The target is a Roadblock/LAMTOR2 domain-containing protein.

Target sequence: MSRIDQIEQLLKRLVALTPDLEGAILVTLDGLPIASALAGGTDEDRVAAMGAAALATGSRTVSELSRGELEQVLVKGSEGYIVHIAAGREAVLMGISNGLAKLGMILFEMKSTAKELARELA

Starting minibinder sequence: SETSAQKIQKSLRRLQNAARRARDAAADGSVSPETLARKERAASRFLRVLRKLGIDEGALQRAVSE

The predicted pose of the binder on its target:
Amino acid sequence: MSRIDQIEQLLKRLVALTPDLEGAILVTLDGLPIASALAGGTDEDRVAAMGAAALATGSRTVSELSRGELEQVLVKGSEGYIVHIAAGREAVLMGISNGLAKLGMILFEMKSTAKELARELA
Amino acid sequence: SETSAQKIQKSLRRLQNAARRARDAAADGSVSPETLARKERAASRFLRVLRKLGIDEGALQRAVSE
Repeated sequence: MSRIDQIEQLLKRLVALTPDLEGAILVTLDGLPIASALAGGTDEDRVAAMGAAALATGSRTVSELSRGELEQVLVKGSEGYIVHIAAGREAVLMGISNGLAKLGMILFEMKSTAKELARELA
Repeated sequence: SETSAQKIQKSLRRLQNAARRARDAAADGSVSPETLARKERAASRFLRVLRKLGIDEGALQRAVSE
């Protein structure tokens, strides 16, 4: 099984096994999709670009305020979360949840998956 | 549908074309050096990620040659 196939399976398992997580996508820091587990009809390029914008803003904010390196970005909407977790030095794991999601569980599962993804990207 | 390899090939082609257009536009002054640098950085990072994934050069060359 190729590394890209392994990454796709990690994303599919994350979504399938994490309650109320509806989709996941692995993107570069510049907003280019690498792999995804998203609902059909989802514009992956647009989701990736929006994630890169959030990361750029977050990264600048932590740098300007001397808070070190960006580790995650959390966006809470009224109908769910959008969570960004670093996956190594070149990529980010994005997760999209519904409003019933427990943020602690989302973060736990996504951080675990991001570590596995980082190993595949090393 | 489309395989992950096909999606990656499409993304790489679009990225390389965008960088080429930005270089041409920067040479005639219609695009800023900052815009060119951003597009070139994105292309370079994507290629580094592909290399780390072991995506073979032949598959990339076949995609580009179409």

All structures and outcomes here came from comparing computer predictions, and none was measured.

Round 1 tried A37E, and with it the binder was predicted to hold the target about as firmly as before. Position 37, on the binder's second helix, made no lasting contact as either alanine or glutamate, which probably explains why the added charge mattered so little. The starting design remained the parent sequence.

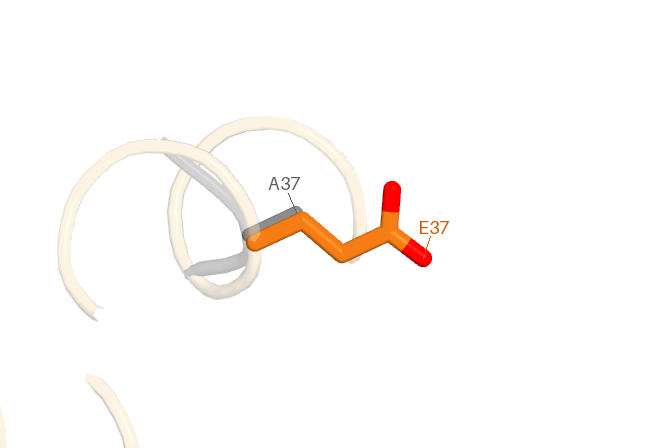
A37E, with the old side chain in gray and the new one in orange; target residues, blue in these close-ups, are too distant to appear here. Here and below, any dashes link polar atoms that lie close in one sampled model; a bond that most other predictions lack is treated as absent in the text.

Round 2 tested A42H and R45L on the target: a large predicted impairment. In the parent sequence, both helix 2 residues rested against the target's Asp30. Arg45 also formed salt bridges with the target's Asp30 and Glu90 and lay against Thr28 and Leu29. Leucine cannot pair with those acids, a plausible reason why the variant had no reliable bound structure, though the bulkier histidine may have contributed. Neither mutation was kept.

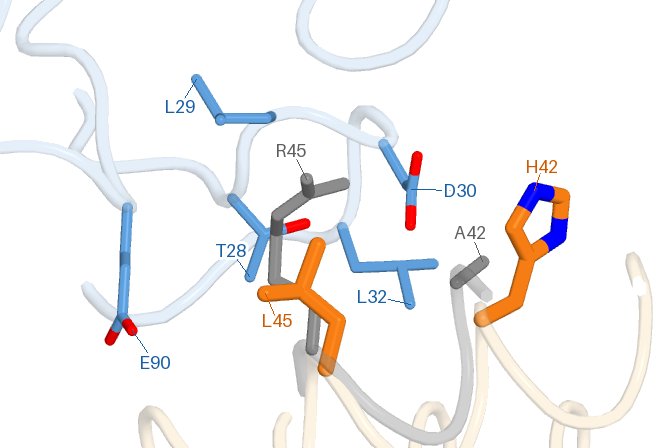
R45L and A42H, with target residues Thr28, Leu29, Asp30, Leu32 and Glu90.

For round 3, our model suggested that V49H and L53D together severely hindered recognition of the target. On binder helix 2, Val49 had touched the target's Ile34 and Glu90, while Leu53 sat against its Ile7 and Leu121. Burying polar or charged groups on such a greasy surface strips away their water with little in return. That may be why this variant could not be placed with confidence, and it was dropped.

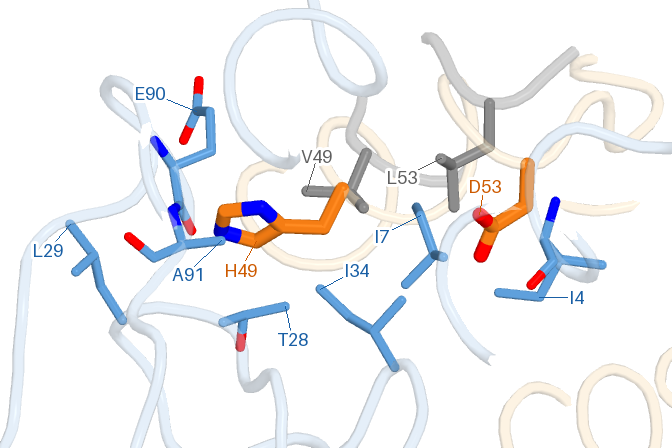
L53D and V49H overlaid on the parent sequence's pose, near target residues Ile4, Ile7, Ile34 and Glu90.

The computed call for round 4's L15E, R41L, R45E and K52E: binding was far down. The binder's Leu15 had leaned on target Leu32, Arg41 had grazed Asp30, and Lys52 had met Leu121 and made a backbone hydrogen bond with Arg3. Glutamate at 45 also put a negative charge where arginine had paired with the target's Asp30 and Glu90. Repulsion is a reasonable guess, but no convincing complex emerged, and the set was discarded with no single culprit identified.

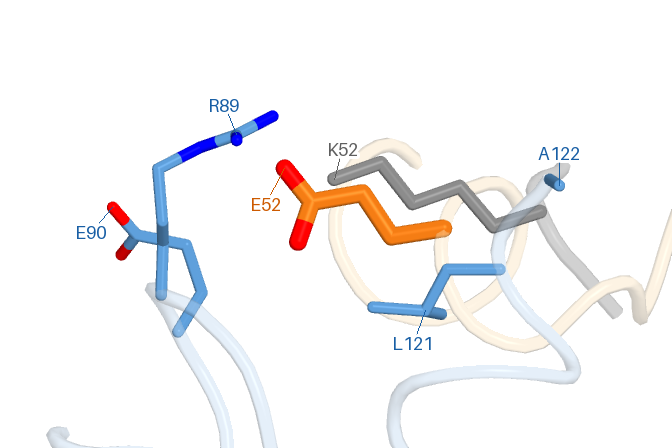
K52E, with target residues Arg89, Glu90, Leu121 and Ala122.

Round 5 checked V49E in silico; it looked like a major downgrade, and valine stayed. The lone mutation was enough to leave the binder without a dependable docking position. Val49 had nestled against the target's Ile34 and Glu90, so a glutamate there would probably suit neither neighbor, bringing charge to the first and repelling the second.

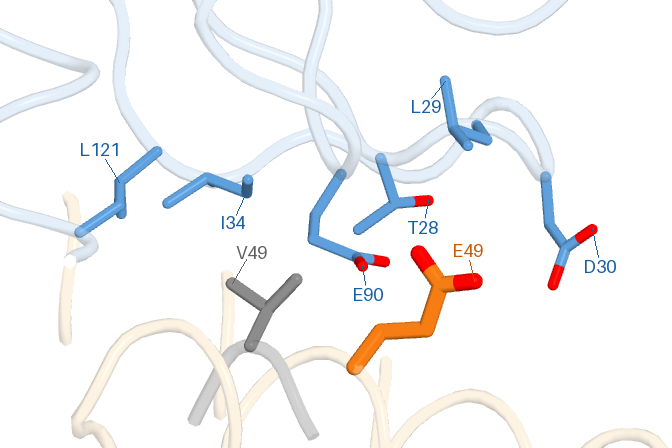
V49E among target residues including Thr28, Ile34 and Glu90.

With I8V, R45W, R48N and K52D in round 6, the binder was expected to hold the target far less firmly. The mutations shortened the helix 1 side chain that touched target Ile4, removed the arginines paired with target Glu90, and reversed the charge beside target Leu121. Losing positive charge opposite an acidic patch likely hurt, although the modelled complex was too uncertain to confirm it. The parent sequence stood.

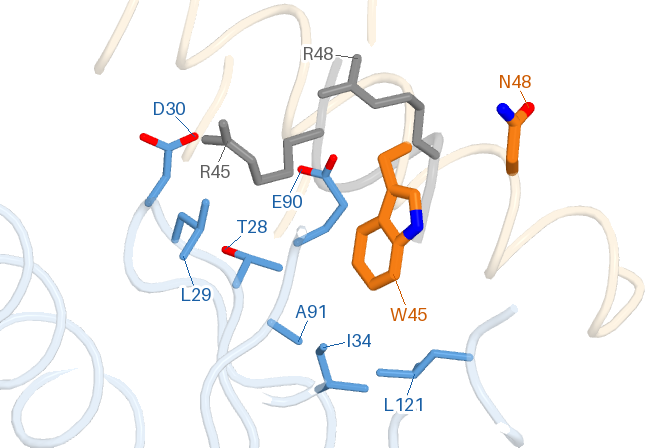
R45W and R48N, with target residues including Thr28, Leu29, Asp30 and Glu90.

Round 7 tested K39E and L53F on the target: a predicted improvement, and both entered the parent sequence. Binder position 39 had no stable contact before or after. Phe53 kept leucine's contacts with the target's Ile7 and Leu121 and reached further, to Leu26, Ile34, Ala91 and Leu117. Fuller coverage of this hydrophobic patch is an appealing explanation, but the mutations were not tested separately.

Nearby, the binder's Ile8, Val49 and Ile55 picked up the target's Ile34, Thr28 and Ile4, respectively. In exchange, Arg14 lost its salt bridge to target Asp45, Ala42 left Asp30, and Arg45 drew away from Thr28.

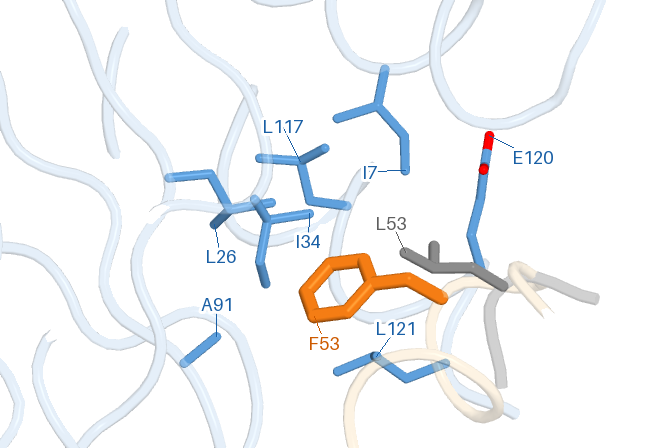
L53F, with target residues including Ile7, Leu26, Ile34, Ala91, Leu117 and Leu121.

In round 8, our model suggested that F53E greatly hindered recognition of the target. The binder's ring had been surrounded by nonpolar target side chains, including Ile7, Leu26 and Leu121, none of which can compensate a buried carboxylate. As with the earlier variant carrying aspartate here, no trustworthy binding mode was found. Phe53 was retained.

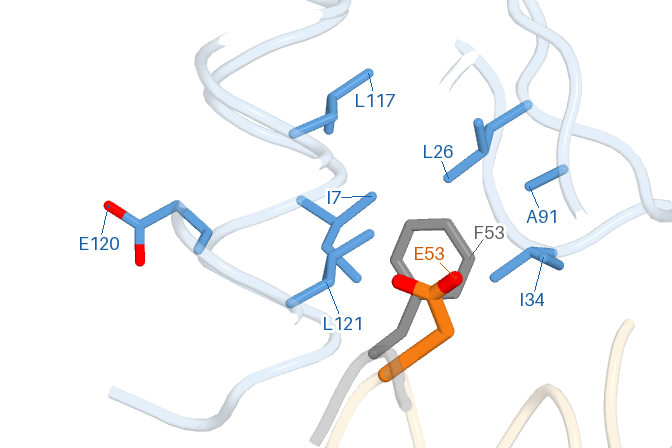
F53E, with target residues including Ile7, Leu26, Leu117 and Leu121.

The computed call for G54Q in round 9: binding was down. Gly54, in the loop after binder helix 2, had only brushed the target's Arg3. Glutamine lay against Arg3 and hydrogen bonded to it and to the backbone of target Glu120, while binder Ser4 gained contact with target Ala35. These gains do not explain the decline. Perhaps the loop favored glycine's unusual backbone freedom; in any case, glycine stayed.

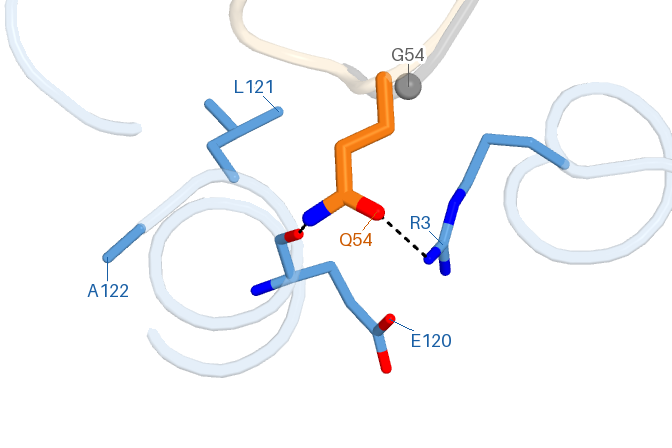
G54Q beside target residues Arg3, Glu120, Leu121 and Ala122.

Round 10 checked K52F and F53W in silico; the pair looked like a steep downgrade and was set aside. Binder position 52 traded the target's Glu90 and Leu121 for Gly88 and Ala122. Trp53 stayed in the target's hydrophobic patch, losing Ile34 and adding Ala87 and Ala118. Tryptophan may have been too bulky, or the lysine near Glu90 may have been missed, but the contacts cannot settle which.

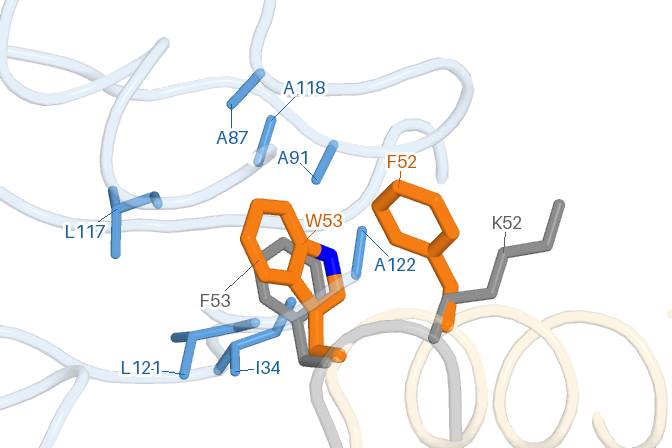
F53W and K52F, with target residues including Ile34, Ala87, Ala118, Leu121 and Ala122.

With F46Y in round 11, the binder was predicted to hold the target much more firmly, and this became the parent sequence. The helix 2 ring still lay against the target's Thr28 and Leu32, but the residue now also hydrogen bonded to the backbone of Pro33. Tyrosine adds only a hydroxyl to phenylalanine, so it apparently supplied a polar anchor without sacrificing packing.

The binder also shifted on the target, which may account for part of the gain. On helix 1, Ser4 gained a hydrogen bond to target Asp5, and Lys7 exchanged its salt bridge with Glu44 for bridges with Asp5 and Glu8. The binder's Ile8 lost its packing against the target's Ile4 and Ile34.

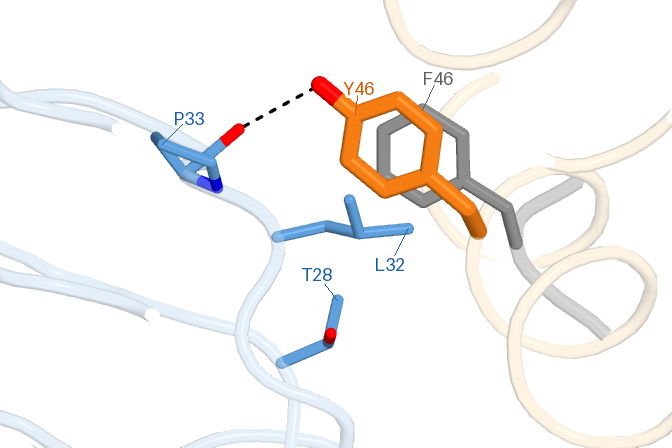
F46Y, with target residues Thr28, Leu32 and Pro33.

Round 12 tested S11A, D24R, A42K and F53L on the target: a predicted improvement, and all four were carried forward. On binder helix 1, position 11 gave up a faint touch on target Ile4, and position 24 had no regular partner either way. On helix 2, Lys42 kept alanine's contact with target Asp30 and added Leu32, bringing positive charge near an acid.

Phe53, which by then lay against the target's Arg3, Ile4, Ile7, Ile34 and Leu121, gave way to a leucine that reached only Arg3 and Ile4. The binder's Val49 gained contact with target Glu90, and Lys52 lost Leu121. No mutation can be credited individually, but the ring at 53 was evidently dispensable in this setting.

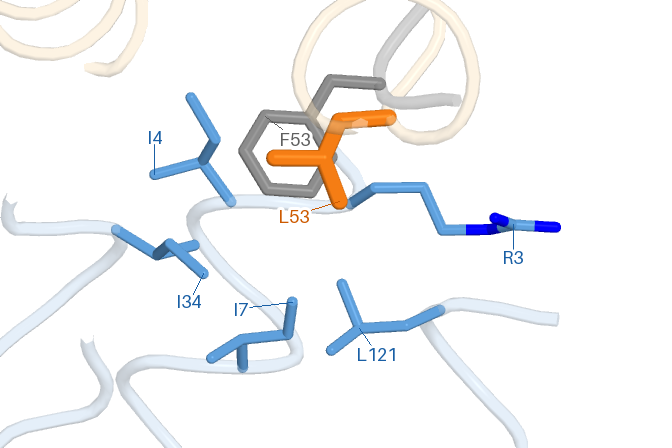
F53L, with target residues Arg3, Ile4, Ile7, Ile34 and Leu121.

For round 13, our model suggested that K7M, I8M, R14E and L53A strongly hindered recognition, so none was adopted. Methionine could not replace Lys7's salt bridges to the target's Asp5 and Glu8. Arg14, by now paired with the target's Glu44 and Asp45, became an acid likely to repel them. Binder positions 8 and 53, both near target Ile4, changed too, and with no credible complex to inspect, the blame could not be divided.

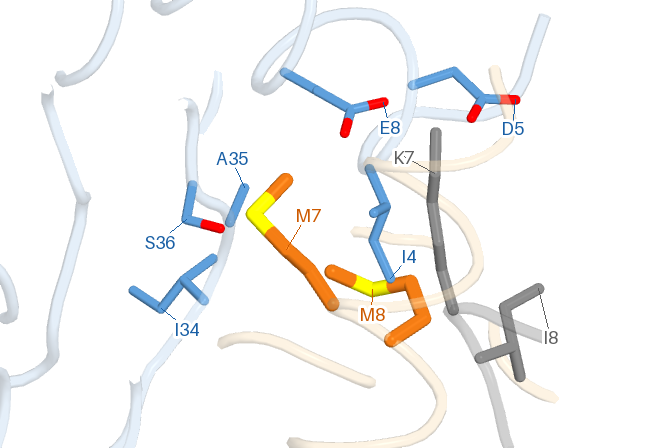
K7M and I8M superimposed on the parent sequence's pose, near target residues Ile4, Asp5, Glu8 and Ile34.

The computed call for K10R in round 14: binding was essentially flat. Lys10, on binder helix 1, had formed a salt bridge with the target's Glu44, whereas arginine only skimmed it. Either that bridge contributed little or a nearby positive charge was enough. The parent sequence kept its lysine.

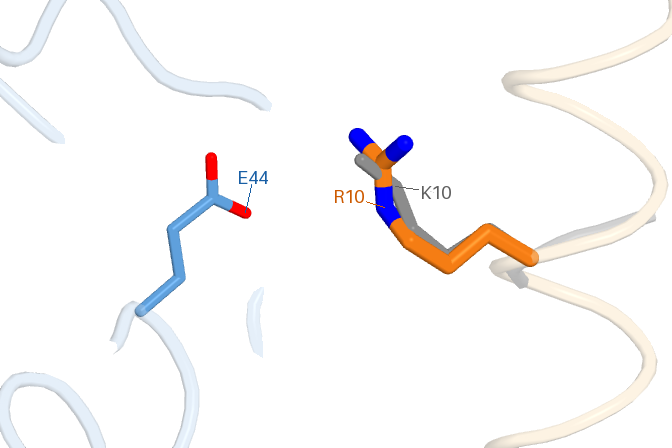
K10R next to the target's Glu44.

Round 15 checked K7Y, R14N, R41H and L53M in silico; they looked like a severe downgrade and were rejected. The binder's Lys7, Arg14 and Arg41 had each met acidic target residues: Asp5 and Glu8, Glu44 and Asp45, and Asp30, respectively. Largely neutral replacements would forfeit those salt bridges, which may explain why the binder's placement became uncertain. Methionine kept position 53 hydrophobic, and its own effect is unknown.

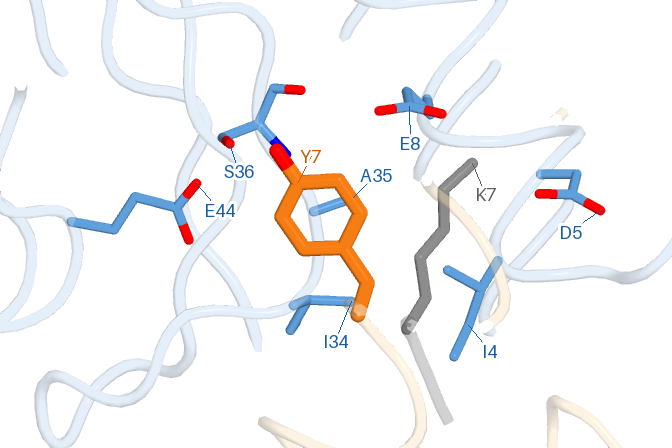
K7Y laid over the parent sequence's pose, with target residues including Ile4, Asp5 and Glu8.

With I55V in round 16, the modelled binder held the target about as firmly as before. Both side chains at this loop position made only glancing contact with the target's Ile4, so trimming a carbon presumably cost little. The binder's Leu53 gained contact with target Ile7 to no clear benefit, and isoleucine stayed.

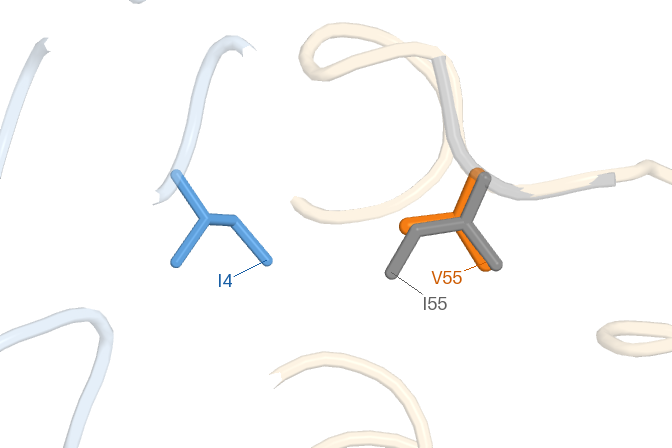
I55V near the target's Ile4.

Round 17 tested S4E, R45F, Y46E and R48A on the target: a large predicted impairment, with no well-defined complex. The binder lost the arginines at 45 and 48 that served the target's Asp30 and Glu90 patch, along with the tyrosine that met Thr28, Leu32 and Pro33. An acid also replaced the serine bonded to target Asp5. Any of these could have hurt, and the parent sequence was unchanged.

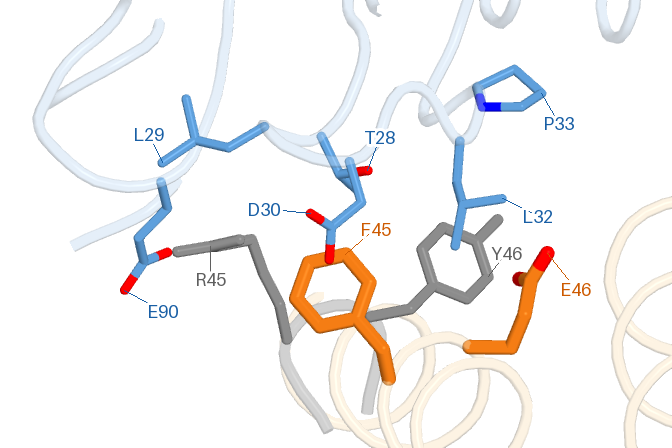
R45F and Y46E, with target residues Thr28, Leu29, Asp30, Leu32, Pro33 and Glu90.

The best design came from round 12, with a confidently modelled interface and far better predicted binding than the start. It carried S11A, D24R, K39E, A42K and F46Y, with position 53 back at leucine.

Final sequence: SETSAQKIQKALRRLQNAARRARRAAADGSVSPETLAREERKASRYLRVLRKLGIDEGALQRAVSE

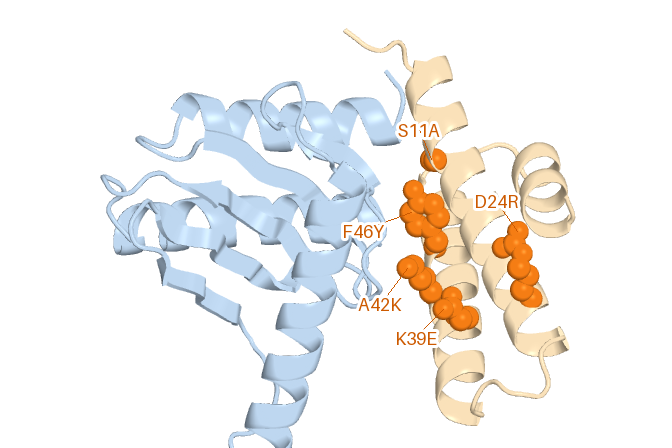
The final complex, with the target in pale blue, the binder in pale orange and side chains that differ from the start as orange spheres.

For this target, the predictions favor a binder with a hydrophobic center flanked by positive charge. The clearest preference is for tyrosine at binder position 46, covering the target's Thr28 and Leu32 and bonding to the Pro33 backbone. They also favor valine at 49, against target Ile34, and leucine or phenylalanine at 53, near the target's Ile4 and Ile7. Glycine is preferred to glutamine at 54.

Around that center, the favored design sets Arg41, Lys42, Arg45 and Arg48 against the target's Asp30 and Glu90 patch. On helix 1, Ser4 and Lys7 face the target's Asp5 and Glu8 patch, while Lys10 and Arg14 face its Glu44 and Asp45 patch. Arginine also serves at 10, but support for the other charges comes from modelled contacts and combined mutations. The predictions argue against acids at 49 or 53, against removing several interface lysines and arginines at once, and against assuming that extra contacts make a better binder.